The starting design is a nanobody directed at a MoaD/ThiS family protein from Aminivibrio. It sits across the strands and neighbouring loops of the target, using all three of its CDR loops and a little framework. Structures and effects on binding all come from a prediction model, so they are informed guesses rather than measurements.

Target: MQYTVRFFGVLAMNLGVTSGEAVVLELPENPVYGDVLDGIRERFAGHIPPSMWDEEAGCLHRGILAFGADGKFLARNRDLPLPGGGEVRFHLPLSGG

Starting nanobody: QVQLAESGGGLVQPGGSLRLSCSASGGFDGIEYAGWYRQAPGKQRELVASILLMEEEETNYADSVKGRFTISRDNVEKRVYLEMNNLKPEDTAVYYCNAVEDGDEYWGQGTQVTVSS

Computed backbone of the complex, before any changes:
């Protein structure tokens, strides 16, 4: 099935897309968050810096904020159901804590 | 670790107003996301409102509270607020402050809001 994600700010620039651009992924039927993460890895193979991916967790690095169009934060848990609003959005905060 | 504390809950008549407050240990300088969730008895916790605490603030609201609730941040007082107007009995729940810092999610202990005539 097709699913939309969006990347914002410097994260978009690092991936070679425009900030806020719809990126369409091809996912299995009845996807969970882990399927979205796998789709991102496939879509941007060769463009993802190793520091942006956590190989052991099978997720993006903990510094990358993920949330749904409904505003719900997505923890780094591959089994999460997909959020409301039909897409996931990703940010890399510029001023870390 | 971030420690969150809610205040401002209470008993109010339908149509009334309340302002919830959430404080974070060390303030919100390192907090990237804050949200208010609520849980009524026998129901799952649901997102009420969220705010991205980045250079450009973005807010989101559940459809059931749009136009009635407002989430905001006060950098001077180091708090996140939920202003609740025109309260209805279905807004009765325990309200929880939620925050994210460096990928870690934190929750407050909750504050009870009861809307009853």
């Amino acid at each position: 099935m097709q699913y939309t994600v969006r990347f914002f700010g410097v994260l978009a620039m690092n991936l070679g897309v425009t900030s806020g651009e719809a990126v369409v992924l091809e996912l299995p039927e009845n996807p969970v968050y882990g399927d979205v993460l796998d789709g991102i890895r496939e879509r941007f193979a060769g463009h993802i810096p190793p520091s942006m991916w956590d190989e052991e967790a099978g997720c993006l690095h903990r510094g990358i904020l993920a949330f749904g169009a409904d505003g719900k934060f997505l923890a780094r848990n591959r089994d999460l159901p997909l959020p409301g609003g039909g897409e996931v959005r990703f940010h890399l905060p510029l001023s870390g804590g | 670790q971030v420690q969150l504390a809610e205040s401002g809950g209470g008993l109010v008549q339908p149509g009334g107003s309340l302002r919830l407050s959430c404080s974070a240990s060390g303030g919100f300088d390192g907090i990237e996301y804050a949200g208010w969730y609520r849980q009524a008895p026998g129901k799952q916790r649901e997102l009420v409102a969220s705010i991205l605490l980045m250079e450009e603030e973005e807010t989101n609201y559940a459809d059931s509270v749009k136009g009635r609730f407002t989430i905001s941040r006060d950098n001077v007082e180091k708090r996140v607020y939920l202003e609740m107007n025109n309260l209805k009995p279905e807004d009765t729940a325990v309200y929880y402050c939620n925050a994210v810092e460096d990928g870690d999610e934190y929750w407050g202990q909750g504050t009870q809001v009861t809307v009853s005539s």

Residues are numbered sequentially along each chain, not by an antibody scheme. In the binder's CDR1, Glu32 rests on target Pro93, and Tyr33 lies against target Leu65 and Phe73. Binder Tyr33 and Ser50 both hydrogen bond to the backbone of target Gly71, while framework Leu47 and Asn60 cover the surrounding loop. In CDR2, Leu52 and Met54 span target Phe67, His91 and Pro93. In CDR3, Val100 and Glu105 flank target Phe73, and Asp102 and Asp104 engage target Arg62.

All mutations are in the binder. Each mutant is compared with the parent sequence, meaning the best design so far.

## Mutant 1: positions 55, 103 and 104

Swap in Glu55Tyr, Gly103Leu and Asp104Asn, and the nanobody is predicted to end up a much weaker binder. No reliable pose emerges, so only the old contacts can guide us. Binder Glu55 and Gly103 merely graze the target, but Asp104 forms a salt bridge with target Arg62, which neutral asparagine cannot reproduce.

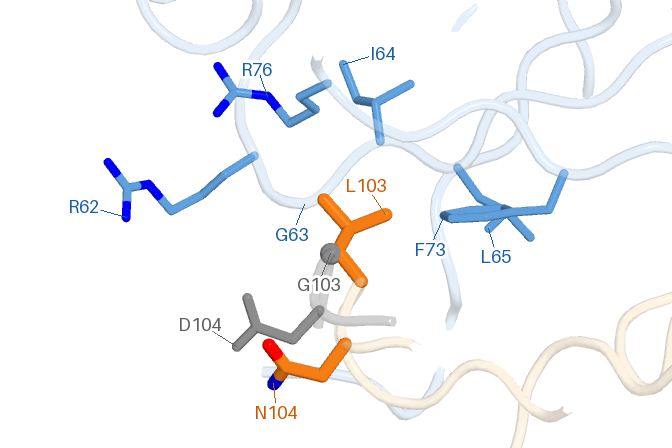
Gly103Leu and Asp104Asn near target Arg62, Leu65 and Phe73, with old side chains gray, new ones orange and target residues blue. Here and below, any dashes link polar atoms that lie close in one sampled model; the text counts only contacts that most of the models share.

## Mutant 2: positions 33, 54 and 105

Carrying Tyr33Trp, Met54Val and Glu105Asn, the binder forms a predicted interaction far weaker than that of the parent sequence. Its placement is again uncertain. Tryptophan is bulkier than tyrosine and lacks its hydroxyl, while the shorter valine and asparagine may fall short of target Pro93 and Phe73, respectively.

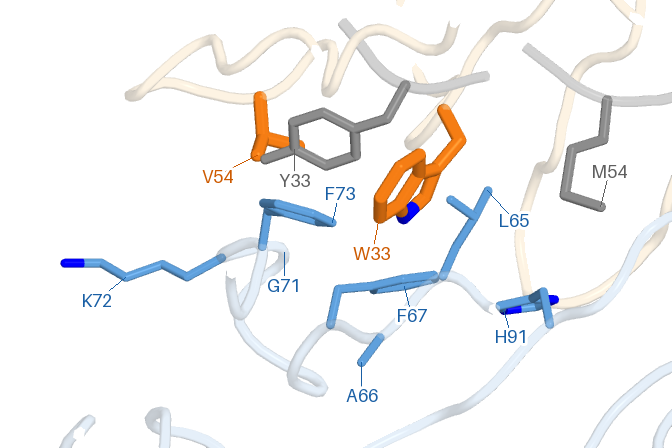
Tyr33Trp and Met54Val with target Phe67, Gly71, Phe73 and His91.

## Mutant 3: positions 54, 102 and 105

When Met54Ser, Asp102Tyr and Glu105Phe are applied, contact with the target should weaken sharply. The model cannot settle on a pose. Serine gives up the nonpolar chain that covers target His91 and Pro93, and the new rings may crowd target Arg62 and Phe73.

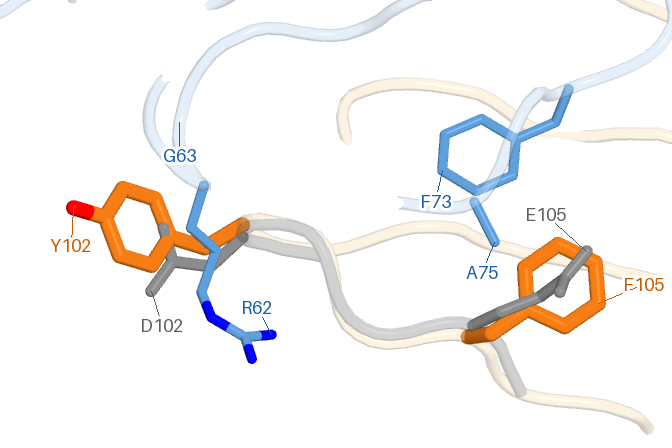
Asp102Tyr and Glu105Phe beside target Arg62 and Phe73.

## Mutant 4: positions 33, 52 and 102

After Tyr33Phe, Leu52Ile and Asp102Glu, the binder is predicted to bind more loosely. Binder Phe33 keeps target Phe73 and trades Leu65 for Phe67, but without a hydroxyl it loses the hydrogen bond to Gly71, a plausible cost. Binder Ile52 lets go of target His91, while Glu102 preserves the backbone hydrogen bond to target Arg62.

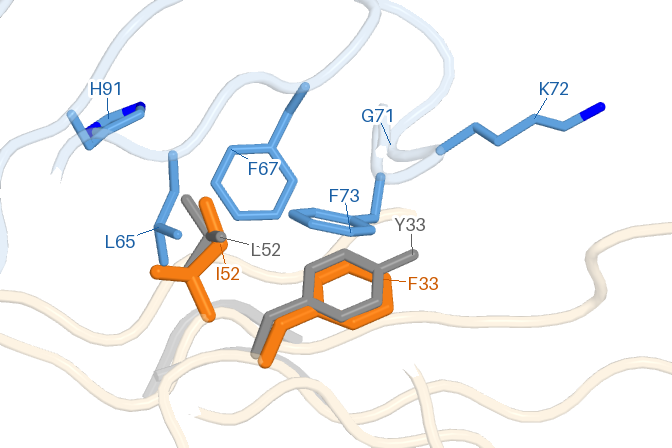
Tyr33Phe and Leu52Ile among target Phe67, Gly71, Phe73 and His91.

## Mutant 5: positions 32, 101 and 103

Swap in Glu32Gln, Glu101Ile and Gly103Gln, and the model predicts a stronger binder. Binder Gln32 keeps target Pro93 and adds Leu65, which Gln103 also reaches. Position 101 has no lasting contact before or after. Binder Tyr33 and Met54 pick up target Phe67, although Asp102 loses its hydrogen bond to target Arg62. Covering a nonpolar patch with uncharged side chains may explain the gain. This mutant becomes the parent sequence.

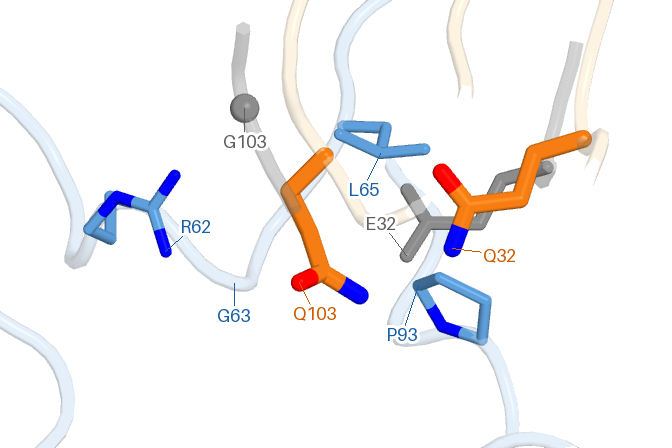
Glu32Gln and Gly103Gln with target Arg62, Leu65 and Pro93.

## Mutant 6: positions 52, 53 and 104

Carrying Leu52Ile, Leu53Met and Asp104Glu, the binder is expected to interact more strongly than the parent sequence. The mutated residues do not explain why: Ile52 keeps target Phe67 but drops His91, Met53 makes no steady contact, and Glu104 gives up the salt bridge to target Arg62. Elsewhere, binder Tyr33 gains target Lys72, and binder Glu55 hydrogen bonds to target His91. All three mutations are carried forward.

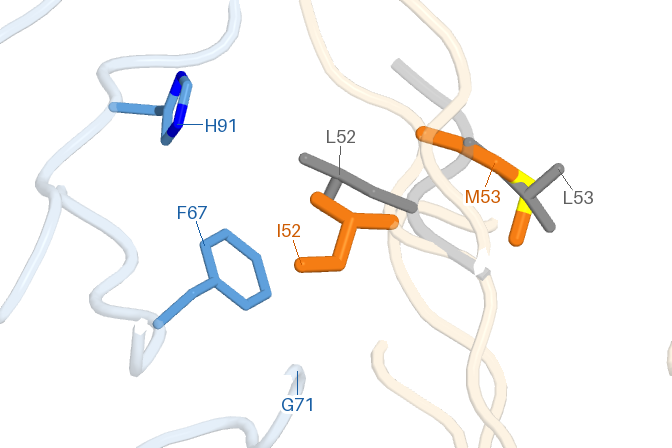
Leu52Ile and Leu53Met near target Phe67, Gly71 and His91.

## Mutant 7: positions 30, 31 and 34

When Gly30Val, Ile31Val and Ala34Val are applied, predicted contact with the target weakens. None of these CDR1 positions holds the target in either design, so the effect is presumably indirect, perhaps through stiffening the loop at its glycine. The newly gained contacts with target Lys72 and His91 disappear. The parent sequence stays.

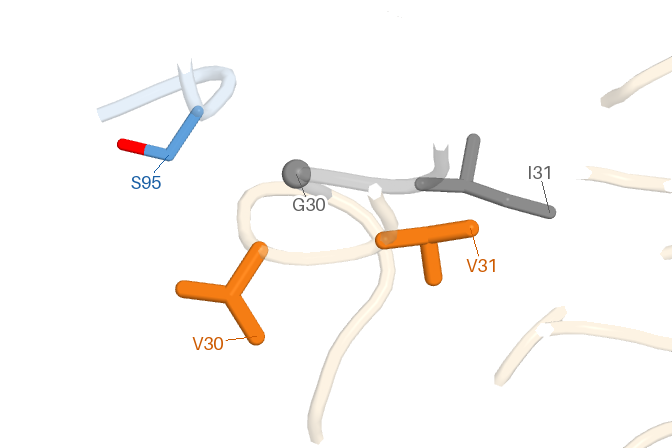
Gly30Val and Ile31Val near target Ser95.

## Mutant 8: positions 34, 57 and 58

After Ala34Val, Glu57Asp and Glu58Ile, the binder likely binds tighter in the model. The pose shifts, and binder residue 58 exchanges a salt bridge with target Arg89 for packing against His91. Binder Ile52 regains that histidine, Met54 moves from target Leu65 and Phe67 to Leu92, and Asp102 recovers its backbone hydrogen bond to target Arg62. Nonpolar cover for the histidine ring may outweigh the lost ion pair, though Val34 and Asp57, both off the interface, could also contribute. This is the new parent sequence.

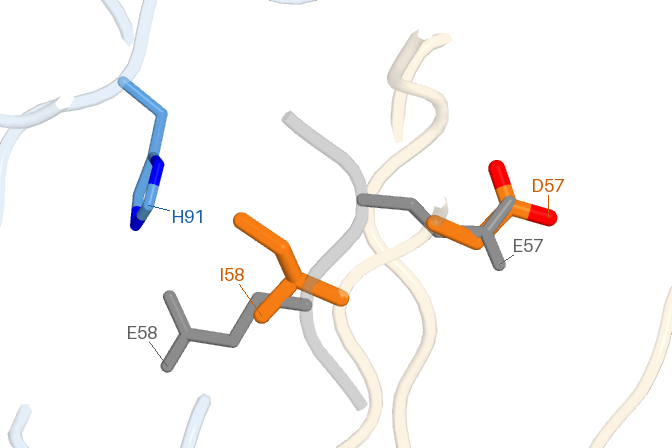
Glu58Ile and Glu57Asp near target His91, with the old binder laid onto the new pose.

## Mutant 9: positions 29, 100 and 103

Swap in Asp29Tyr, Val100Gly and Gln103Arg, and the computed result is a much weaker binder. Binder residue 29 loses a backbone hydrogen bond to target Gly97, and Gly100 has no side chain to cover target Phe73. In the parent sequence, Gln103 now hydrogen bonds to the backbone of target Arg62 and Ile64 and leans on Arg62 and Arg76. Arginine replaces those bonds with others, including a salt bridge to target Asp54, but brings positive charge between the two target arginines. New contacts need not make up for lost ones.

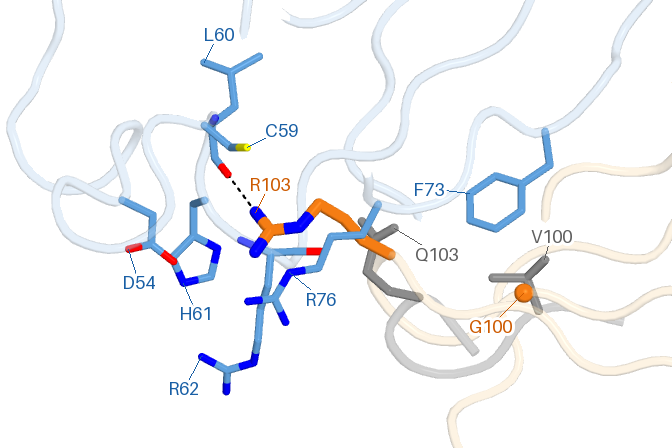
Gln103Arg and Val100Gly with target Asp54, Arg62, Phe73 and Arg76.

## Mutant 10: positions 33, 50 and 52

Carrying Tyr33Leu, Ser50Gln and Ile52Asp, the binder has a far weaker modelled interaction than the parent sequence. It finds no dependable pose. The mutations remove both hydroxyls that hold target Gly71 and put a charge where isoleucine covers target Phe67 and His91. Burying an unpaired carboxylate is generally costly.

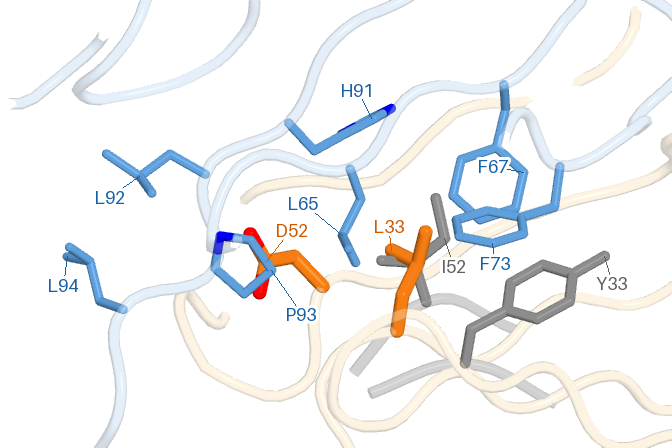
Tyr33Leu and Ile52Asp facing target Phe67, Phe73 and His91.

## Mutant 11: positions 52, 55 and 102

When Ile52Lys, Glu55Gln and Asp102Asn are applied, contact should weaken greatly. The pose is once more unresolved. Lysine may suit target Phe67 and His91 no better than aspartate does, and asparagine cannot keep the salt bridge that binder Asp102 now makes with target Arg62. Binder Glu55 only brushes target Leu94, so it has little contact to lose.

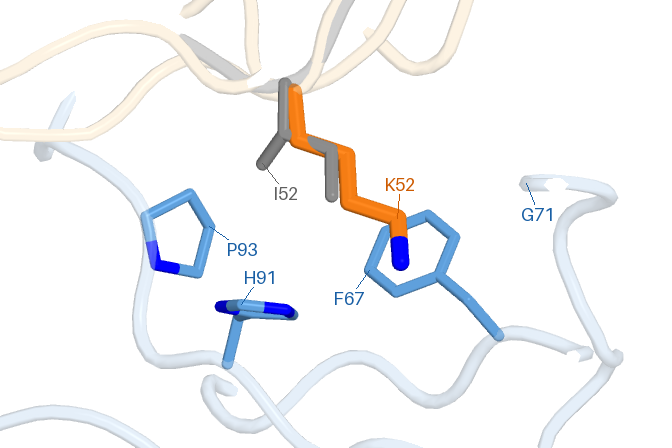
Ile52Lys near target Phe67 and His91, with the mutant laid onto the earlier design's pose.

## Mutant 12: positions 33, 55 and 102

After Tyr33Ala, Glu55Asp and Asp102Glu, the binder is expected to bind far more loosely. Binder Ala33 still touches target Phe67 but loses Phe73 and the bond to Gly71, and the bond from binder Ser50 goes too. Glu102 keeps its backbone hydrogen bond to target Arg62 but not the salt bridge, which suggests that length matters as well as charge. New packing of binder Asp55 on target Leu94 does not compensate.

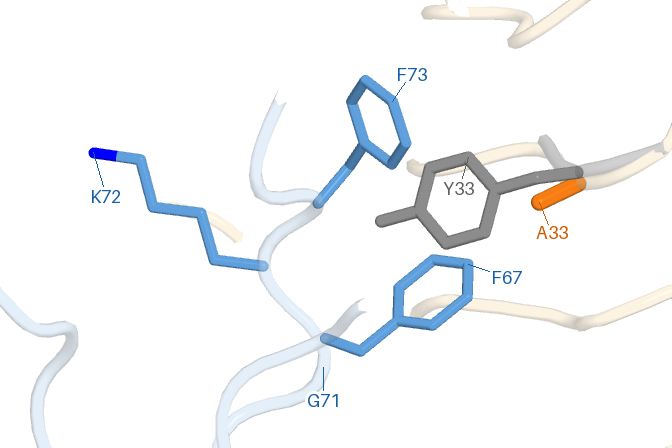
Tyr33Ala beside target Phe67, Gly71 and Phe73.

## Mutant 13: positions 53, 54 and 103

Swap in Met53Leu, Met54Lys and Gln103Gly, and the prediction is a much weaker binder. Binder residue 53 loses a backbone hydrogen bond to target Leu94. Lys54 hydrogen bonds to target His91 but abandons Leu92 and Pro93, and binder Ile58 comes off the histidine. Gly103 cannot supply the glutamine's bonds or packing. Both CDR2 and CDR3 thus appear to lose their grip.

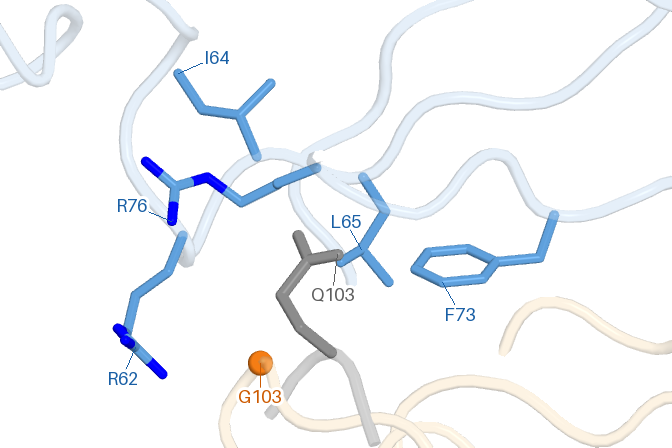
Gln103Gly with target Arg62, Ile64 and Arg76.

## Mutant 14: positions 32, 55 and 58

Carrying Gln32Trp, Glu55Trp and Ile58Arg, the binder forms a predicted interaction well below that of the parent sequence. Binder Trp32 keeps target Pro93 and trades Leu65 for Leu94, Trp55 hardly engages, and Arg58 still lies on target His91. Binder Met54 slips off target Leu92. These modest changes do not readily explain so large a drop.

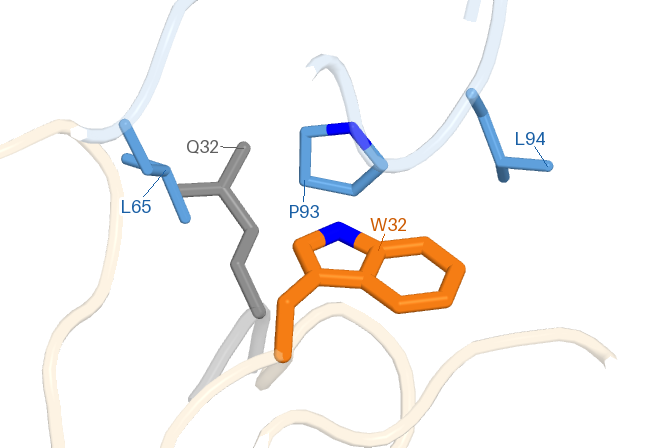
Gln32Trp near target Leu65, Pro93 and Leu94.

## Mutant 15: positions 58, 102 and 103

When Ile58Asp, Asp102Gln and Gln103Ser are applied, modelled contact should weaken. Binder Asp58 leaves target His91, as does Ile52, and Met54 leaves target Leu92 and Pro93. Binder Gln102 loses both the salt bridge and the hydrogen bond to target Arg62. Ser103 still touches that arginine but seems too short to bond to the target backbone.

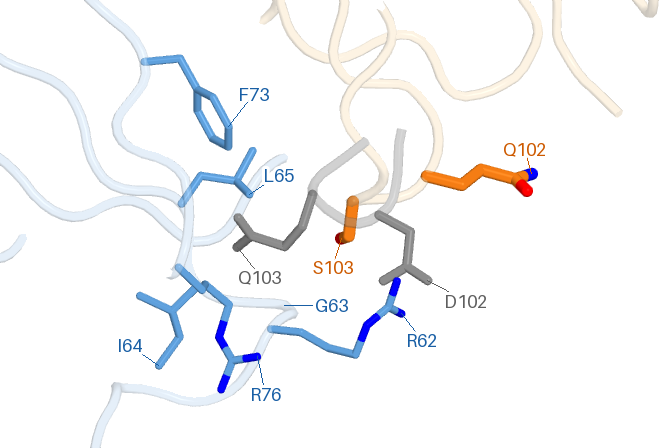
Gln103Ser and Asp102Gln with target Arg62, Ile64 and Arg76.

## Mutant 16: positions 52, 54 and 103

After Ile52Leu, Met54Lys and Gln103Gly, predicted binding is much looser. Binder Leu52 keeps target Phe67 and His91, while Lys54 and Gly103 repeat the losses of mutant 13. This casts suspicion on the shared pair without separating their effects.

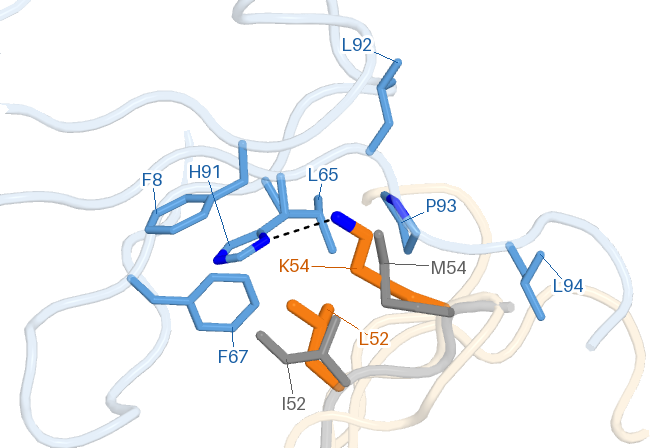
Met54Lys and Ile52Leu near target Phe67, His91, Leu92 and Pro93.

## The resulting design

The best design overall is mutant 8, which combines Glu32Gln, Ala34Val, Leu52Ile, Leu53Met, Glu57Asp, Glu58Ile, Glu101Ile, Gly103Gln and Asp104Glu. Its interface is confidently modelled, and it is predicted to bind far better than the starting nanobody.

Final nanobody: QVQLAESGGGLVQPGGSLRLSCSASGGFDGIQYVGWYRQAPGKQRELVASIIMMEEDITNYADSVKGRFTISRDNVEKRVYLEMNNLKPEDTAVYYCNAVIDQEEYWGQGTQVTVSS

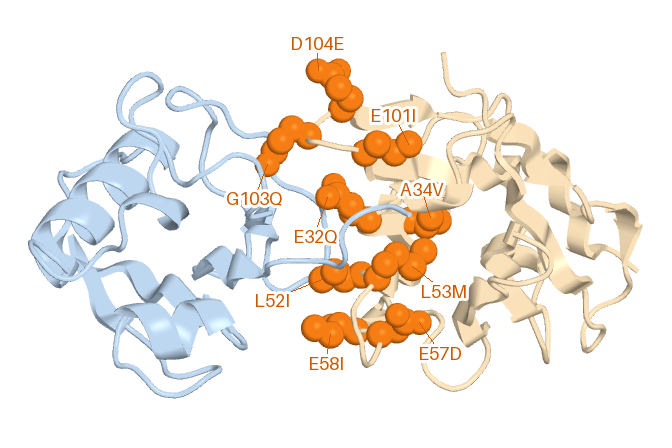
The whole final complex, with the target pale blue, the binder pale orange and side chains that differ from the start as orange spheres.

## What this target wants

Every mutant changes several residues at once, so these preferences are inferences. The predictions favor tyrosine at binder position 33, with its ring against target Phe67 and Phe73 and its hydroxyl, like that of Ser50, available to the Gly71 backbone. Binder Leu47 and Asn60 cover the same target loop, and Val100 and Glu105 flank Phe73.

Over target Phe67 and His91 to Pro93, they favor nonpolar binder side chains: isoleucine or leucine at 52, methionine at 54 and isoleucine at 58. Neutral glutamine at 32 suits target Leu65 and Pro93, while the backbones of binder Asp29 and Met53 hold the target's tail. At target Arg62, they favor a short acid at binder position 102 and a glutamine at 103 that can reach the target backbone.

The changes to avoid, on these predictions, are replacing binder Tyr33, putting charge at 52, 54 or 58, shortening 54, 100 or 103, and neutralizing or lengthening Asp102. Added aromatic bulk appears only in mutants predicted to bind more weakly.